FliM is a switch protein of the bacterial flagellar motor, where it helps set the direction of rotation. The target here is FliM from Acidithiobacillus, possibly a single domain of it. The site of interest spans several helices and loops, with aromatic and proline side chains alongside charged and polar ones.

Target sequence: MRRGGGGGGQGRGQGGIRFGNEPGMRPAGMSLADEESMEQRMLAGTGNTDKRARHQHDQEVFHTLLRHHDQIQRELTRLPDGIRSLTTSANPEIVGLLHDHVPAMHHRLEENFGLRFWDPAFPEIFAQREKVRMEVTLVPNGVLVEETSEDPNVVILIQAHGIVVNLFVQRGFAQAQEVSPLPDNYQRVLGG

Starting minibinder, 63 residues: QPPGGFSIAEIEFFVRARDMTPEEIEKALPEFFENHDVSEEIKEDMKFDVEVINQYKKDGIIR

Predicted structure:
Amino acid sequence: MRRGGGGGGQGRGQGGIRFGNEPGMRPAGMSLADEESMEQRMLAGTGNTDKRARHQHDQEVFHTLLRHHDQIQRELTRLPDGIRSLTTSANPEIVGLLHDHVPAMHHRLEENFGLRFWDPAFPEIFAQREKVRMEVTLVPNGVLVEETSEDPNVVILIQAHGIVVNLFVQRGFAQAQEVSPLPDNYQRVLGG
Amino acid sequence: QPPGGFSIAEIEFFVRARDMTPEEIEKALPEFFENHDVSEEIKEDMKFDVEVINQYKKDGIIR
């Protein structure tokens, strides 16, 4: 069931997705490329084929955002129990990609549909997913995200990851070549 | 639960794969399957993520 003026995810796990409803706000529309990608995933069927189509779409969106990172602005605020970030663009096409990308990452976290397994911080984020509350608010020029946790160890991870996302915005593909180092005071749950 | 349903050993494989060439990964993955008890479903998932890694190396996204 769609809520007024646009897509919204069904909440699963902690947090959810909502629109920032200001007068004059319009939800991001589905672009022609998004429509074709959605049809492609549906026609590809189920199982591993569906996973591949979803990943391919998410990857194309992510890479387009990285290619145009210089059109993206980001403000990160540290909270006692997490972070708040506002990611915006003056380019409506980039805003549409942000409205696709951020909810997609929220859904992948909920489903344990991981990514970047070669970058040690990312497996840790997914391993800790049940302790992460992610609240996503789509706004006219971008996306507002609050990521929080009741577990102080997970807060360390959340805050470190928020800084890495700043670097993706600042550096684009140059940052994608790097690993995300885990903070020294973060207590790993994978590997030991 | 481990991320993506992978075991710790499988995650460690992906971390090592970052520093390997595609040719080295192609040799290492079957050896990993021989030395670990991996279900056919997980084998397919690992092959998919190896394809992602190799595409990233081809595109210059990771080294």

All structures and outcomes described here are computed predictions, and none has been tested in the laboratory. Each mutant is made from the incumbent, the best design so far, and its substitutions are carried forward only if it ranks better. The first incumbent is the starting design, which cannot be placed on FliM with confidence. Substitutions always refer to the binder.

## Gly5Ser

Gly5Ser reduces predicted binding and is dropped. Serine adds a small polar side chain to the binder's N-terminal loop and restricts a backbone that glycine leaves flexible. Neither design has a dependable pose, so contacts cannot explain the result.

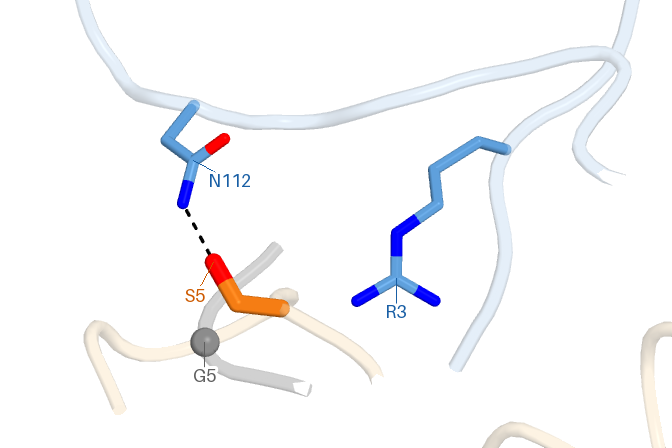
Gly5Ser with FliM Arg3 and Asn112, showing the old residue in gray, the new side chain in orange and target residues in blue. The close-ups each come from a single predicted structure, whose polar contacts are dashed; a bond that most other predictions lack is treated as absent in the text.

## Phe14Tyr and Arg18Ala

The mutant combining Phe14Tyr and Arg18Ala ranks worse than the incumbent. Both lie in helix 1, where one adds a hydroxyl to an aromatic ring and the other removes a long, positive side chain. The pose remains uncertain, and their effects cannot be separated.

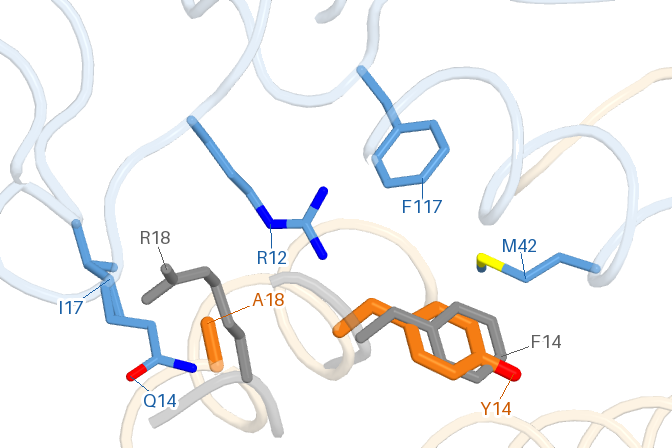
Phe14Tyr and Arg18Ala with FliM Arg12, Gln14, Ile17, Met42 and Phe117, the old binder overlaid on the new pose.

## Glu51Leu

With Glu51Leu, predicted binding is reduced. Helix 3 trades a carboxylate for a hydrophobic group that cannot form salt bridges. The charge may be useful here, though neither design offers reliable contacts to confirm it.

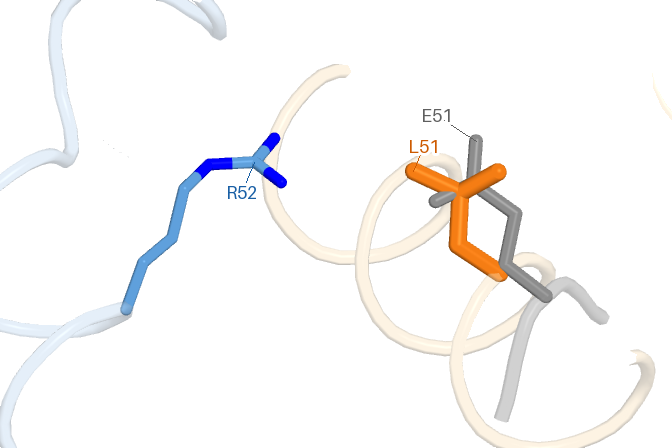
Glu51Leu shown with FliM Arg52.

## Val15Thr

Val15Thr ranks worse, so valine stays. Threonine has nearly the same shape but replaces a methyl with a hydroxyl. This helix 1 position may prefer a nonpolar group, an inference from chemistry alone, since the binder's placement is unresolved.

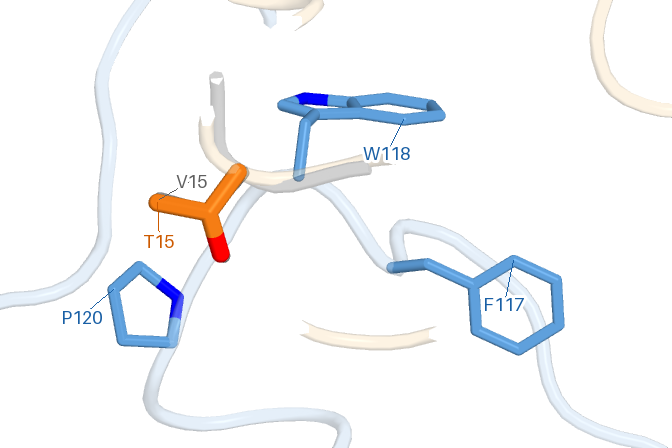
Val15Thr with FliM Phe117, Trp118 and Pro120.

## Asp49Leu

Asp49Leu reduces predicted binding. A short acidic side chain in helix 3 becomes larger and hydrophobic. Although leucine generally suits helices, it brings no well-defined interface here.

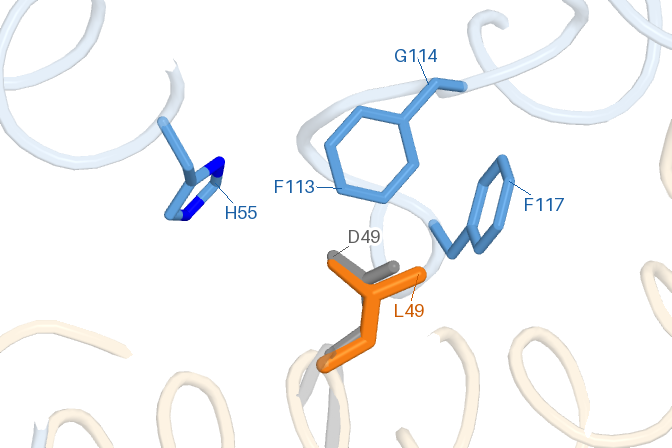
Asp49Leu with FliM His55, Phe113, Gly114 and Phe117, the old binder overlaid on the new pose.

## Pro3Phe

The Pro3Phe mutant ranks worse than the starting design. Phenylalanine offers a broad aromatic surface but gives up the ring by which proline constrains the N-terminal loop. There are no trustworthy contacts to compare.

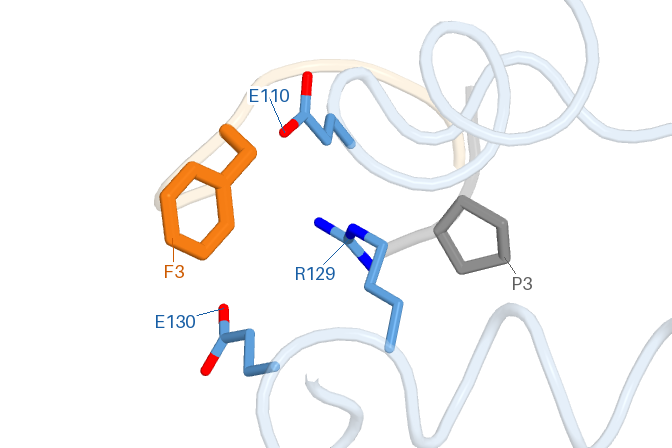
Pro3Phe with FliM Glu110, Arg129 and Glu130, the old binder overlaid on the new pose.

## Pro3Asp

Pro3Asp also reduces predicted binding, and the pose stays unsettled. That both an acidic and an aromatic replacement lose ground suggests that proline's own shape or rigidity matters.

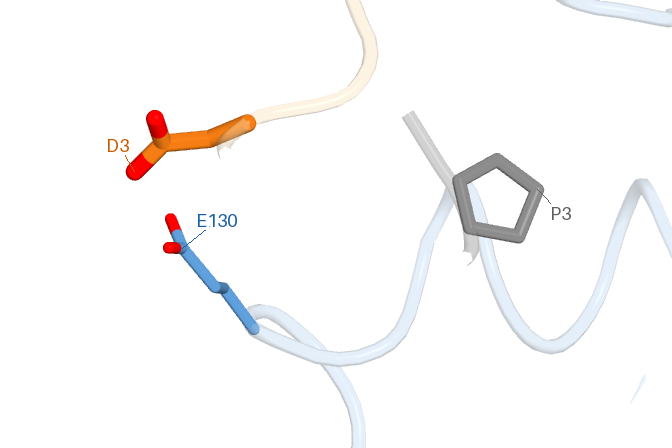
Pro3Asp with FliM Glu130, the old binder overlaid on the new pose.

## Arg18Gln

Arg18Gln ranks worse. Glutamine keeps this helix 1 position polar but is shorter and uncharged. Arginine's reach or charge may therefore help, although no target partner can be assigned in either design.

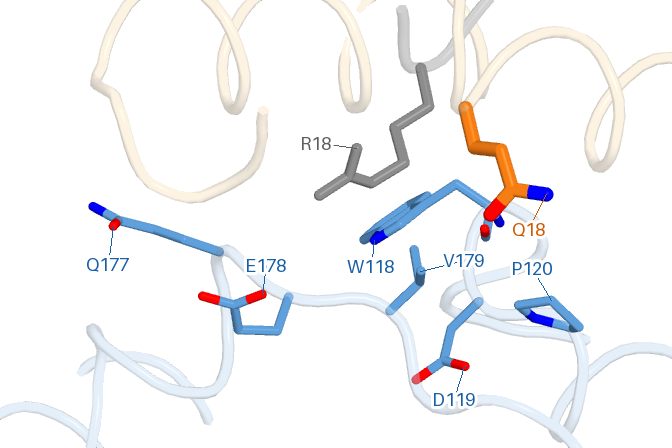
Arg18Gln with FliM Trp118, Asp119, Pro120, Gln177, Glu178 and Val179.

## Pro3Tyr and Val52Ile

Together, Pro3Tyr and Val52Ile reduce predicted binding. The loop proline becomes a phenolic side chain, and a hydrophobic residue in helix 3 grows by one carbon. No reliable pose emerges, and this mutant cannot apportion the loss.

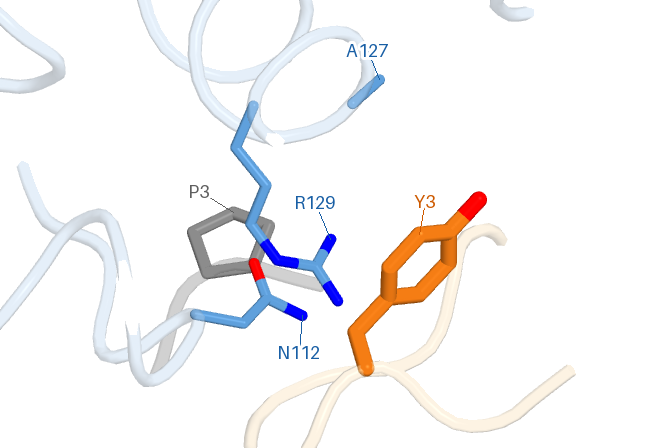
Pro3Tyr with FliM Asn112, Ala127 and Arg129, the old binder overlaid on the new pose.

## Pro3Tyr alone

Pro3Tyr by itself ranks worse, again without a clear placement. The tyrosine is thus enough to cause a loss, in line with the other replacements of this proline. The separate effect of Val52Ile remains unknown.

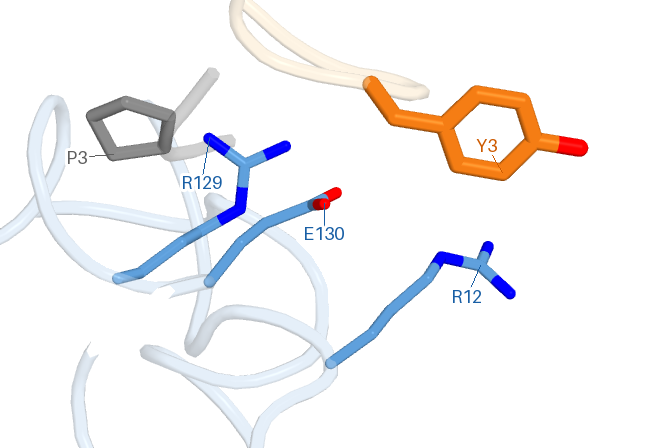
Pro3Tyr with FliM Arg12, Arg129 and Glu130, the old binder overlaid on the new pose.

## Phe14Tyr and Lys47Arg

When Phe14Tyr is paired with Lys47Arg, predicted binding is reduced. Both are conservative, keeping an aromatic ring in helix 1 and a positive charge in helix 3. The contacts are too uncertain to implicate either.

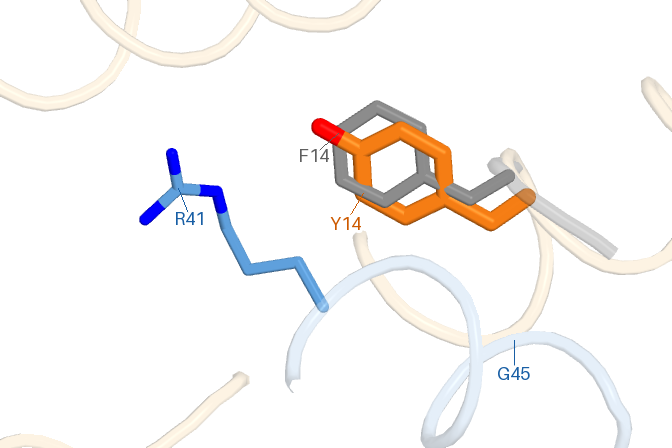
Phe14Tyr with FliM Arg41 and Gly45, the old binder overlaid on the new pose.

## Gly4Leu

Gly4Leu ranks worse, leaving the starting design as the incumbent. Leucine adds bulk to the N-terminal loop and disfavors backbone angles open to glycine. Either could matter, but the pose is too doubtful to tell.

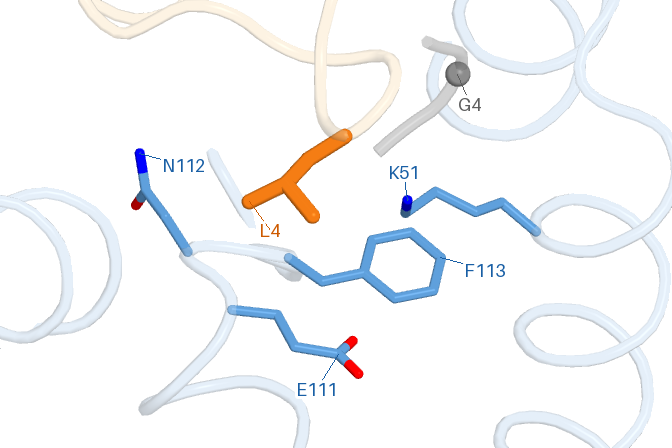
Gly4Leu with FliM Lys51, Glu111, Asn112 and Phe113, the old binder overlaid on the new pose.

## Ile11Val and Glu12Asp

With Ile11Val and Glu12Asp, predicted binding is greatly improved, and this mutant becomes the incumbent. Each substitution shortens a helix 1 side chain by one carbon while preserving its character. A binder that had no reliable placement now has a defined one, in which its Val11 rests against FliM Pro123 and its Asp12 makes no persistent contact with the target.

A compact hydrophobic side chain suits the nonpolar face of a proline ring, and valine may let the helix settle where isoleucine is slightly too large. Aspartate could instead act indirectly, through the binder's own conformation. Neither substitution is tried alone, so the gain belongs to the pair, and both are carried forward.

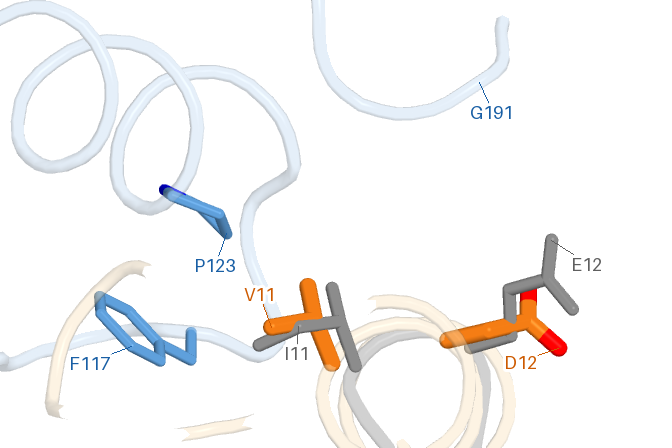
Ile11Val and Glu12Asp with FliM Phe117, Pro123 and Gly191.

## Pro3Tyr revisited

Pro3Tyr, now made in the new incumbent, ranks far worse. Binder Pro3 nestles among FliM Phe117, Pro123, Phe126, Ala127 and Leu190, whereas the tyrosine mutant can no longer be placed reliably. Proline probably both fits this hydrophobic patch and holds the loop in shape. That reading agrees with the earlier losses for phenylalanine, aspartate and tyrosine.

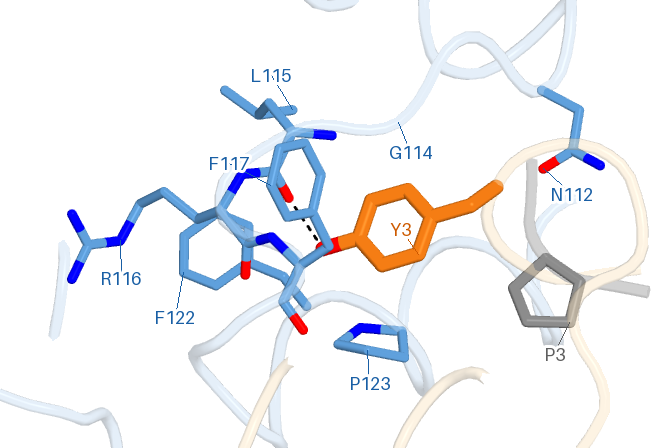
Pro3Tyr with FliM residues including Asn112, Phe117, Phe122 and Pro123.

## Phe6Thr and Glu41Met

Phe6Thr with Glu41Met sharply reduces predicted binding. In the incumbent, the loop residue Phe6 lies against FliM Phe117, while Glu41 in binder helix 3 has no lasting target contact. The mutant loses the defined pose. A small, polar threonine is a poor substitute in aromatic packing, making it the likelier cause, but a contribution from methionine cannot be excluded.

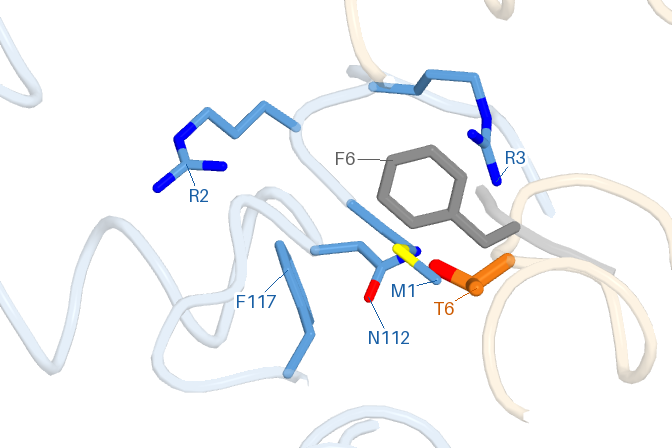
Phe6Thr with FliM Met1, Arg2, Arg3, Asn112 and Phe117.

## Tyr56Val

The Tyr56Val mutant ranks far worse than the incumbent. From binder helix 3, Tyr56 hydrogen-bonds to FliM Gln59 and packs against the target's Gln59, His63 and Trp118. With valine, the binder's position becomes uncertain. Valine lacks the ring, the reach and the hydroxyl, so hydrophobicity alone appears insufficient at this partly polar, partly aromatic surface.

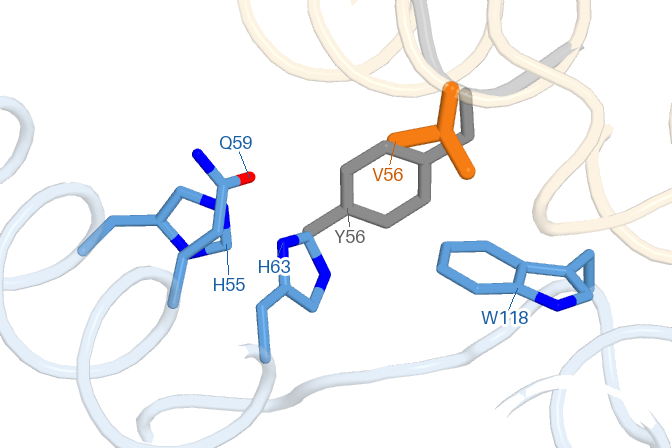
Tyr56Val with FliM His55, Gln59, His63 and Trp118, the mutant overlaid on the earlier design's pose.

## Phe14Trp and Val15Ala

Combining Phe14Trp and Val15Ala leaves predicted binding greatly reduced. Tryptophan still meets FliM Phe117, as phenylalanine does, but alanine loses valine's contact with FliM Pro120.

The binder also shifts. Its Phe6, Val11 and Asp49 gain contacts with FliM Pro123, Leu190 and Phe117, respectively. Meanwhile, binder Pro2 loses its backbone hydrogen bond to FliM Asn112, and binder Pro3 leaves FliM Phe117 and Pro123. A larger ring beside a smaller neighbor may reseat helix 1 at the expense of the N-terminal loop, though neither substitution can be singled out.

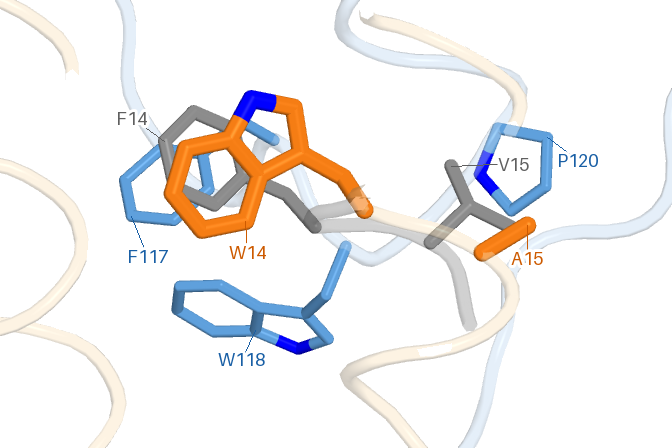
Phe14Trp and Val15Ala with FliM Phe117, Trp118 and Pro120.

## Asp49Asn

Asp49Asn improves predicted binding and is kept. Neither side chain at this helix 3 position touches the target consistently, so direct contacts do not explain the gain. Asparagine removes a negative charge while preserving size and polarity. Since leucine also removes the charge yet ranks worse, a small, neutral, polar residue may be what suits the position, with the caveat that leucine is tried only in the starting design.

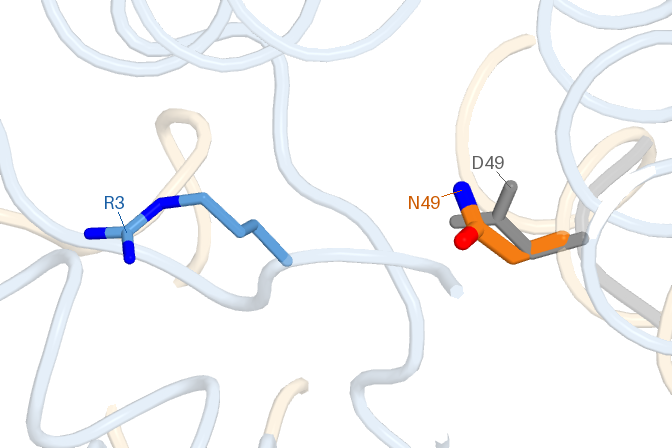
Asp49Asn shown with FliM Arg3.

## The final design

The best design overall carries Ile11Val, Glu12Asp and Asp49Asn. It ranks far better than the start, and its interface is predicted with confidence.

Final sequence: QPPGGFSIAEVDFFVRARDMTPEEIEKALPEFFENHDVSEEIKEDMKFNVEVINQYKKDGIIR

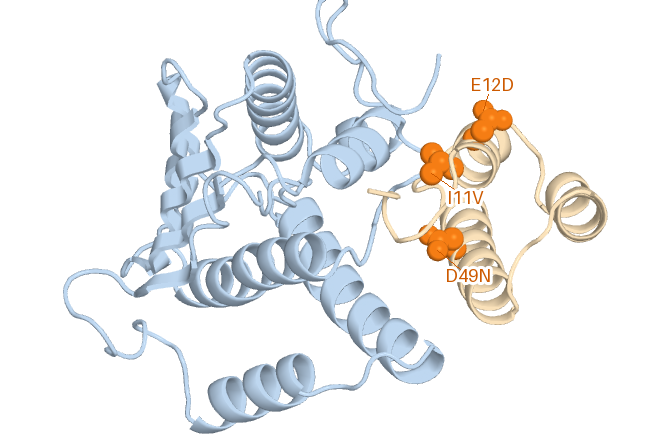
The whole final complex, with FliM in pale blue, the binder in pale orange and side chains that differ from the start as orange spheres.

## What FliM wants from a binder

The predictions favor closely fitted nonpolar side chains over FliM Phe117, Trp118, Pro120 and Pro123. In the binder's N-terminal loop, this means a compact, rigid Pro3 and probably an aromatic Phe6. The backbones of binder Pro2 and Gly4 hydrogen-bond to FliM Asn112, and binder Gln1 to FliM Arg129 and Glu130. Helix 1 continues the hydrophobic face with Ile8, Val11, Phe14 and Val15. Its long Arg18 lies against FliM Trp118 and Val179 and hydrogen-bonds to the backbone of FliM Gln177.

On helix 3, the clearest preference is for Tyr56, an aromatic residue that can also hydrogen-bond. Binder Val52 and Ile53, with Ile62 in the tail, add aliphatic packing around FliM Trp118, while binder Ile61 meets FliM Phe173 and binder Phe48 meets FliM Arg52 and His55. Acidic residues suit positions with a basic partner: binder Asp45 and Glu51 form modelled salt bridges with FliM Lys51 and Arg52, respectively. Many of these contacts are never probed by a substitution, so their individual weight is uncertain.

The predictions disfavor replacing binder Pro3, enlarging the loop glycines, trimming Tyr56 to valine, or removing the charge of Arg18 or Glu51. Paired substitutions also argue for caution at binder Phe6, Phe14 and Val15. They favor keeping those side chains and making small adjustments nearby: Val11 together with Asp12, and a neutral, polar Asn49.